# Substitutions in a helical minibinder against a putative pre-16S rRNA nuclease

The binding site on this putative pre-16S rRNA nuclease, from a Eubacteriaceae bacterium, posed a problem of mixed chemistry. Its helices and adjoining strand presented nonpolar side chains among amides, hydroxyls and charges, so a binder had to cover greasy surface without depriving polar groups of partners. All structures and outcomes below came from a predictive model, not from measurement, and real binding may differ.

Target sequence: MRYMALDVGDVRIGVAISDELGSTSLPHSVIERTNDAEVLNKVTEIINKYKVDVLVVGNPINLDGTTGARSKKTEQFYNYIKKRINIKSLMFDERLTTLAAQRILLDADVSRKKRKEVIDKLAAQQILYSYIEYTKKERN

Starting binder sequence: QTESERELERLYRRLQDAARRGDEREVARLKRRAKRKARELDDEDWLLAYLAAILYEQRLRAAQ

Modelled complex:
Amino acid sequence: MRYMALDVGDVRIGVAISDELGSTSLPHSVIERTNDAEVLNKVTEIINKYKVDVLVVGNPINLDGTTGARSKKTEQFYNYIKKRINIKSLMFDERLTTLAAQRILLDADVSRKKRKEVIDKLAAQQILYSYIEYTKKERN
Amino acid sequence: QTESERELERLYRRLQDAARRGDEREVARLKRRAKRKARELDDEDWLLAYLAAILYEQRLRAAQ
């Protein structure tokens, strides 16, 4: 079973994909968030190319568990995608702190554009890892 | 798929397996390896693996 995760931002969407056994989370790509139809096309291309079985969309809930503006925007995007794809999809609670990642990127001396793309892919990969670990606990 | 790409996928598998079993020493070793590769090759994918390893370390420390 192959999983795919999205980290949905205002400008870019990070993509991660698992191996075919759903055990190893790998960063994949960044989709430019132009409009929902174009993003849907690119998401669908990846789903078909890798034969993805499950789409996981990160839900950026505030650390205290409350729903903020970003979480509501992400939910609207998710509802658009969910109605238009043929595979199982879900939102997964991600309360990842990216502060440590941002601090590390300041030390790495990478271009501002490369830093943004690395963060997006890293966030997607971490969402996917967390979801896969969550599913293992549910089975046990 | 290049040898570097195969090496990178293998590193992600080893990192995640080590994190799952709580092996902080192995995560630290793999982190150092990814850092060296990122510098030597000036490679964004290896940089990403290094940053992932740091986050796995933080997950392990937060767990205990």

The 64-residue binder met the site with its first and third helices. Each design carried one substitution and was compared with the reference, the best design up to that point, which was initially the starting binder.

## Design 1: Ile54Asp

Ile54, in the binder's third helix, lay against target Ile104. The design ranked level with the reference and was not retained. Aspartate found no lasting partner, suggesting that the original nonpolar contact contributed little.

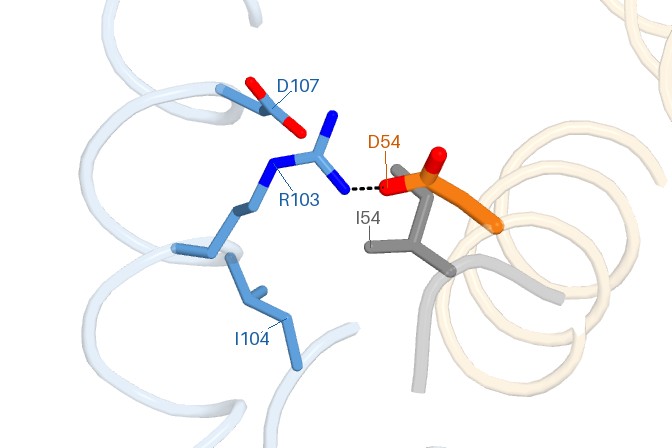
Ile54Asp near target Arg103, Ile104 and Asp107, with the old side chain gray, the new one orange and target residues blue. In every panel, a dashed line is a polar contact in that particular model; the text goes by what most predictions agree on, which may be fewer bonds.

## Design 2: Leu48Pro

Binder Leu48, also in the third helix, rested on target Pro27, Lys121 and Leu122. With proline, the modelled interface deteriorated. The new residue reached only target Val118, and binder Leu51 lost target Ile104. Proline lacks a backbone amide hydrogen and may have distorted the helix as well as covering less surface.

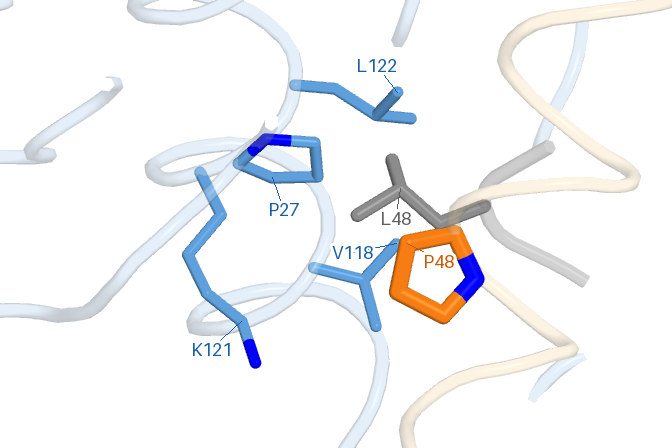
Leu48Pro with target Pro27, Val118, Lys121 and Leu122.

## Design 3: Tyr56Trp

Tyr56, in the binder's third helix, hydrogen-bonded to target Gln125 and leaned on Tyr129. The calculation disfavored tryptophan. It touched both residues but made no hydrogen bond, so the larger ring probably could not replace the tyrosine hydroxyl.

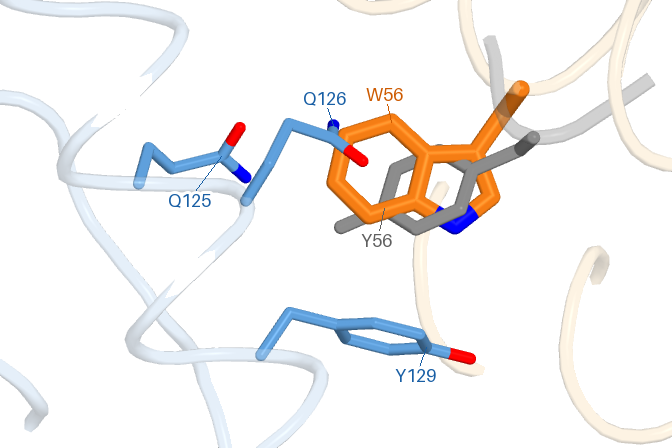
Tyr56Trp with target Gln125, Gln126 and Tyr129.

## Design 4: Ala52Leu

Ala52, midway along the binder's third helix, only grazed target Leu122, Gln125 and Gln126. This design ranked far worse. Leucine pressed against Leu122 and Gln125, but binder Leu55 lost Leu122 and binder Arg59 lost its hydrogen bond to target Ser130. The added bulk probably held the helices apart.

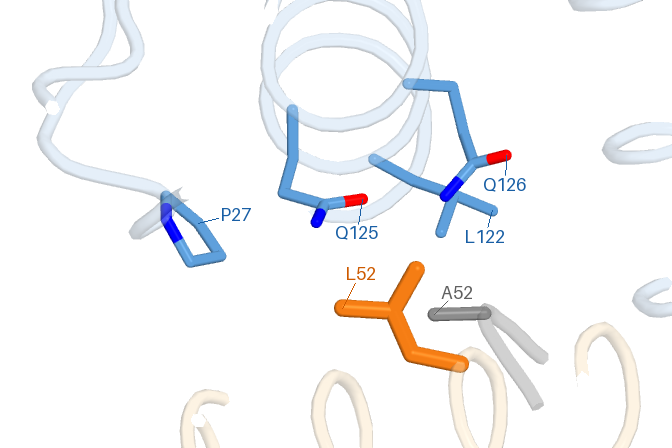
Ala52Leu with target Pro27, Leu122, Gln125 and Gln126.

## Design 5: Gln58Glu

Gln58, late in the binder's third helix, made marginal contact with target Ala100. The ranking was essentially unchanged, and the reference stood. Glutamate had no persistent contact, consistent with a peripheral position where a charge could remain in water.

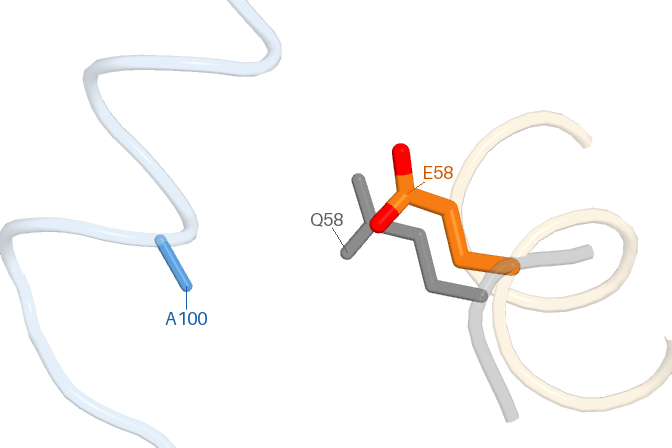
Gln58Glu near target Ala100.

## Design 6: Leu48Ile

Isoleucine replaced binder Leu48 against target Pro27, Lys121 and Leu122. The result was a better predicted binder and became the reference. Ile48 kept these partners and added Val118, while binder Leu51 gained Leu122. Since the two side chains are isomers, the benefit probably came from shape, with branching nearer the backbone suiting this patch.

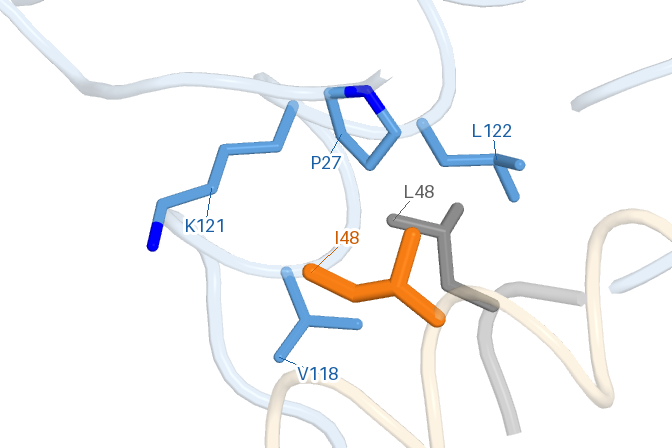
Leu48Ile with target Pro27, Val118, Lys121 and Leu122.

## Design 7: Arg20Gln

Arg20, in the binder's first helix, hydrogen-bonded to the backbone of target Ser23 and formed a salt bridge with Glu133, but lay near the like charge of Lys136. The calculation showed no clear preference, so arginine stayed. Glutamine hydrogen-bonded to Glu133 and Lys136, and binder Gln16 took over the Ser23 backbone. These bonds and the relief of repulsion may have offset the lost salt bridge.

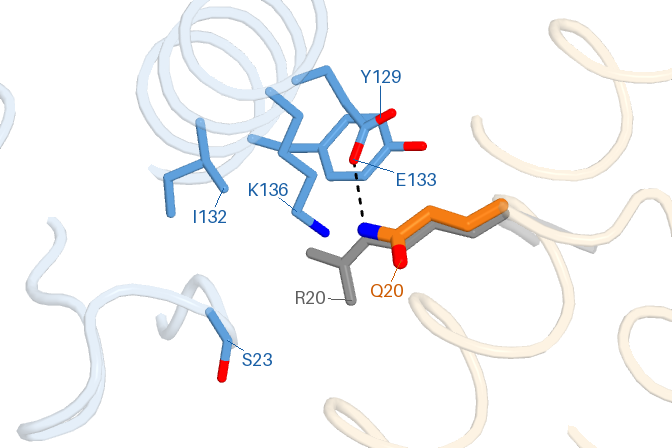
Arg20Gln with target Ser23, Tyr129, Ile132, Glu133 and Lys136.

## Design 8: Ala52Leu

This substitution was repeated with Ile48 present, where binder Ala52 still just brushed target Leu122, Gln125 and Gln126. The modelled interface deteriorated sharply. Leucine engaged all three, but binder Ile48 and Leu51 lost Leu122, and binder Arg59 left target Tyr129. Local contact again seemed to come at the neighbors' expense.

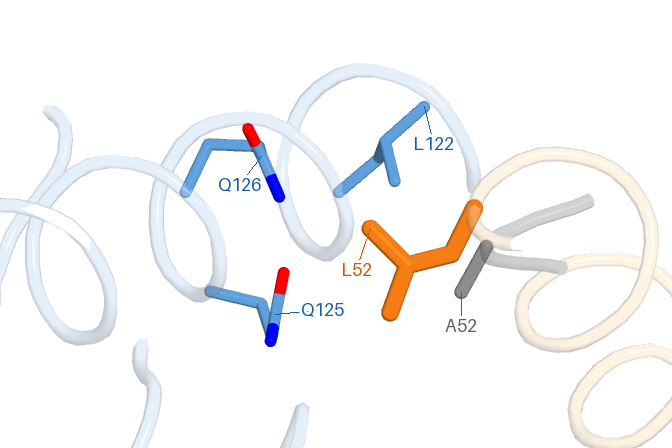
Ala52Leu with target Leu122, Gln125 and Gln126.

## Design 9: Ala52Ile

Isoleucine took the place of binder Ala52, which skimmed target Leu122, Gln125 and Gln126. It was strongly disfavored by the calculation. Ile52 contacted Pro27, Leu122 and Gln125 with no losses elsewhere, so contacts alone did not explain the result, although crowding was plausible.

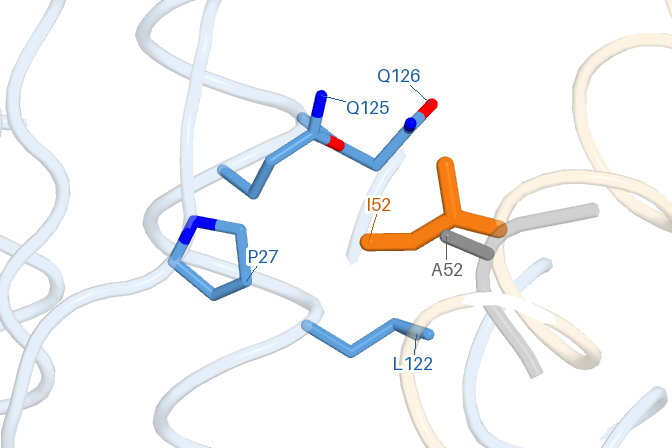
Ala52Ile with target Pro27, Leu122, Gln125 and Gln126.

## Design 10: Leu51Glu

Leu51, in the binder's third helix, sat against target Ile104 and Leu122. Glutamate gave a much poorer predicted binder. It held no stable contact, and the binder shifted: its first helix picked up target Arg2 and Tyr50, while Gln16 and Arg20 lost their hydrogen bonds to the target backbone. Burying a carboxylate against nonpolar side chains was probably too costly.

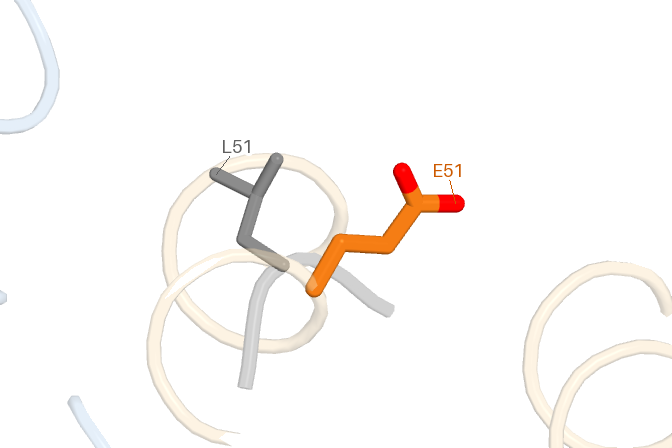
Leu51Glu, with the old binder overlaid on the new pose and no target residue close enough to draw.

## Design 11: Ala52Asn

A polar amide replaced binder Ala52 at the fringe of target Leu122, Gln125 and Gln126. The design ranked worse. Asparagine touched Leu122 and hydrogen-bonded to Gln125, but binder Leu51 lost Leu122 and binder Arg59 lost Ser130. The new bond apparently did not compensate for the extra volume.

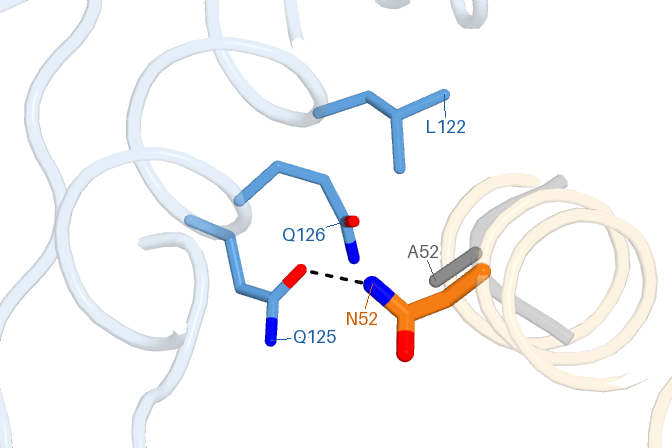
Ala52Asn with target Leu122, Gln125 and Gln126.

## Design 12: Gln16Leu

Gln16, in the binder's first helix, contacted target Thr24, Ser25 and Tyr129 and hydrogen-bonded to the Ser25 backbone. The modelled interface deteriorated with leucine. Only the Tyr129 contact survived at this position, and binder Arg20 and Arg59 lost their bonds to target Ser23 and Ser130. The amide had likely anchored the helix to the target strand.

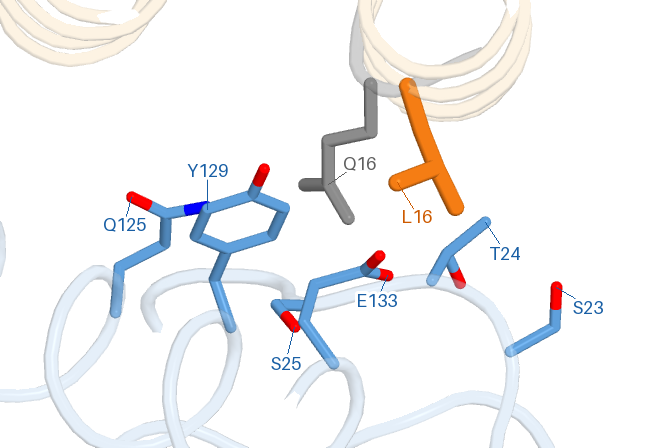
Gln16Leu with target Ser23, Thr24, Ser25, Gln125, Tyr129 and Glu133.

## Design 13: Ile48Thr

Binder Ile48 covered target Pro27, Val118, Lys121 and Leu122. Threonine ranked about equally and was not adopted. It kept only Pro27 and Val118, and binder Leu51 lost Leu122. Threonine shares isoleucine's branched beta carbon, so that shape may have mattered more than reach.

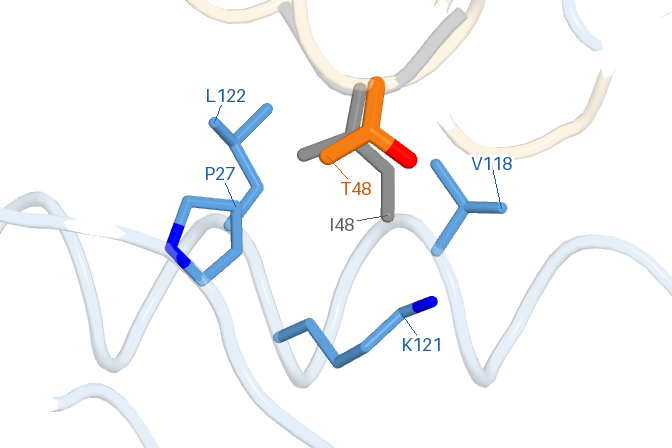
Ile48Thr with target Pro27, Val118, Lys121 and Leu122.

## Design 14: Gln16Val

Valine replaced binder Gln16, which bonded to the target Ser25 backbone and touched Thr24 and Tyr129. This was a poorer predicted binder. Like leucine, valine retained only Tyr129, but here nothing was lost elsewhere, pointing more directly to the amide's hold on the strand.

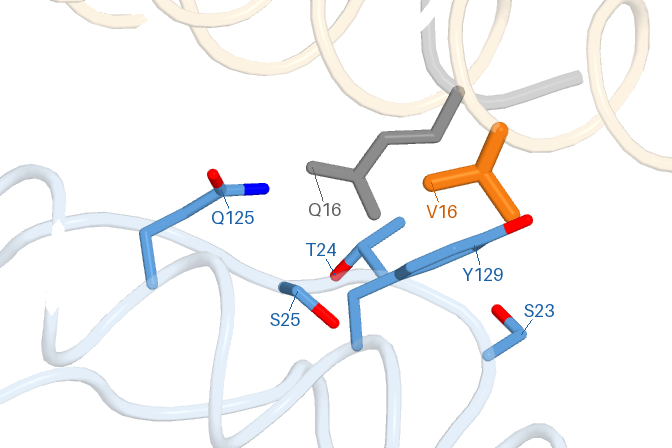
Gln16Val with target Ser23, Thr24, Ser25, Gln125 and Tyr129.

## Design 15: Ala52Thr

Threonine was placed at binder Ala52, in glancing contact with target Leu122, Gln125 and Gln126. The calculation disfavored it. Its contacts remained just as faint, and binder Arg59 lost target Tyr129. Even a modest enlargement seemed unwelcome, and threonine's lower helix propensity may have contributed.

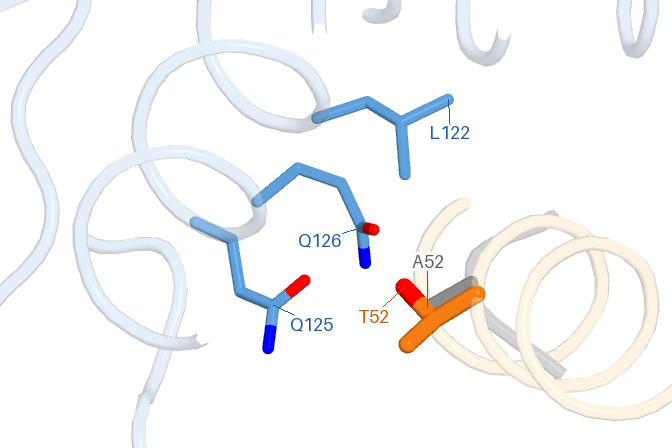
Ala52Thr with target Leu122, Gln125 and Gln126.

## Design 16: Gln58Arg

Binder Gln58 had no consistent target partner in the reference. Arginine left the ranking about where it was and was not kept. It reached target Ile104 and formed a salt bridge with Asp107, but an exposed ion pair competes with water and may have added little.

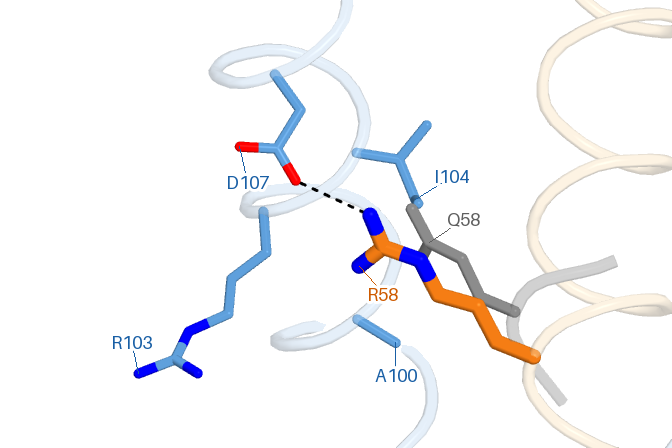
Gln58Arg with target Ala100, Arg103, Ile104 and Asp107.

## Design 17: Asp43Met

Asp43, in the loop before the binder's third helix, made no sustained contact with the target. With methionine the design ranked far worse. The model could not place the binder reliably, and contacts offered no explanation. Aspartate often caps the start of a helix, so its role may have been structural.

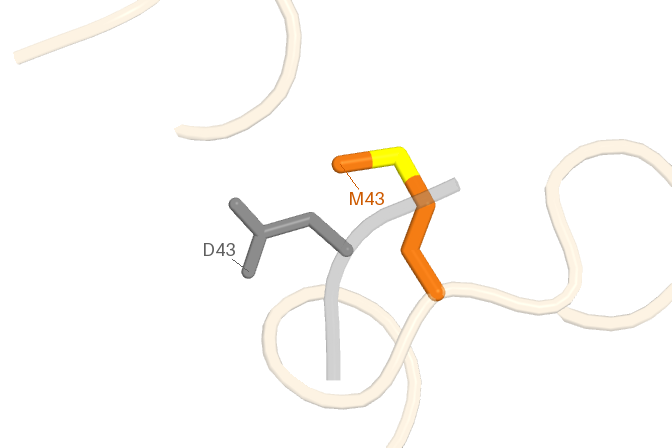
Asp43Met, with no target residue close enough to draw.

## Design 18: Tyr12His

Tyr12, in the binder's first helix, lay against target Leu26, Pro27 and Gln125. The modelled interface improved, and this design became the reference. Histidine kept Leu26 and Pro27 and hydrogen-bonded to Gln125, while binder Glu44 gained target Lys114 and binder Leu47 gained Val118. The smaller ring probably preserved nonpolar contact while bringing a polar nitrogen within reach of the amide.

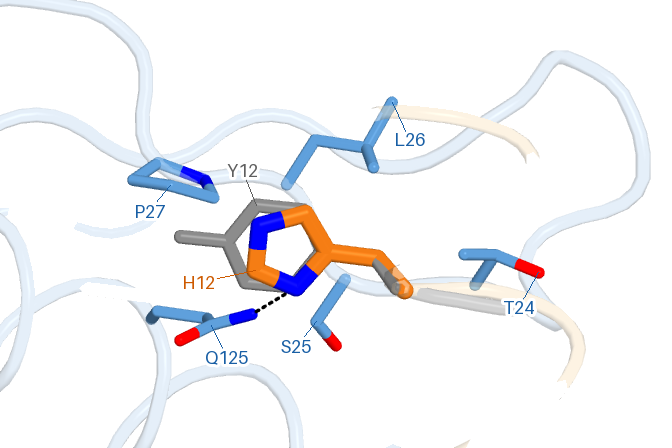
Tyr12His with target Thr24, Ser25, Leu26, Pro27 and Gln125.

## Design 19: Ala52Arg

Arginine replaced binder Ala52, still in light contact with target Leu122, Gln125 and Gln126. The calculation strongly disfavored it. No dependable binding arrangement emerged, consistent with a long, charged side chain finding no room between the helices.

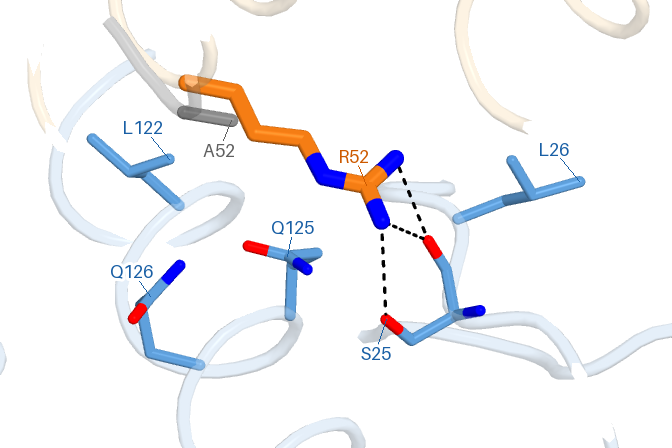
Ala52Arg with target Ser25, Leu26, Leu122, Gln125 and Gln126.

## The final design

The best design overall was design 18, carrying Leu48Ile and Tyr12His. It ranked far better than the starting binder, and its interface was predicted with confidence.

Final binder sequence: QTESERELERLHRRLQDAARRGDEREVARLKRRAKRKARELDDEDWLIAYLAAILYEQRLRAAQ

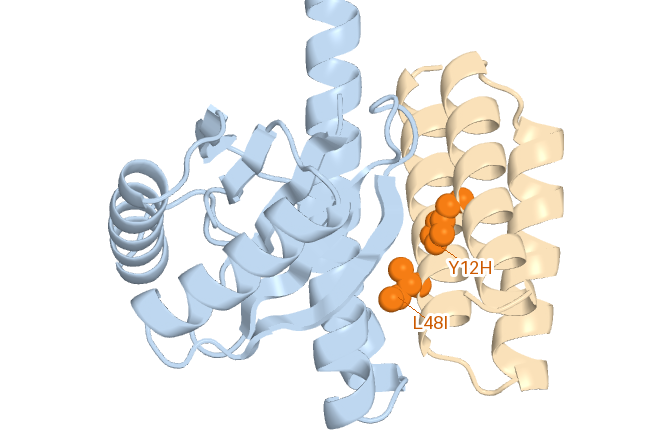
The final complex, with the target pale blue, the binder pale orange and the side chains that differ from the start as orange spheres.

## What the predictions favor at this site

The predictions favored a nonpolar core on the binder's third helix, around target Leu122. Position 48 suited a beta-branched side chain facing target Pro27 and Val118, with threonine comparable to isoleucine and proline disfavored. Position 51 favored leucine over a carboxylate. Position 52 was best left as alanine: every replacement was larger and ranked worse, so its faint contacts probably signalled a tight gap. Binder Leu47 and Leu55 extended this core but were not varied.

Around the core, the calculation preferred well-placed hydrogen bonds to added nonpolar bulk. It favored histidine at binder position 12 toward target Gln125, glutamine at 16 toward the Ser25 backbone, and tyrosine at 56, which in the final model bonded to Gln126 and lay against Tyr129. Binder Arg59, left untested, bonded to target Gln126 and Ser130.

Binder positions 20, 54 and 58 tolerated the polar or charged substitutions tried, without benefit. The predictions argued against enlarging position 52, burying charge at 51, placing proline at 48, removing the hydrogen-bonding groups at 16 and 56, and exchanging Asp43 for a nonpolar residue, even though it made no lasting contact with the target.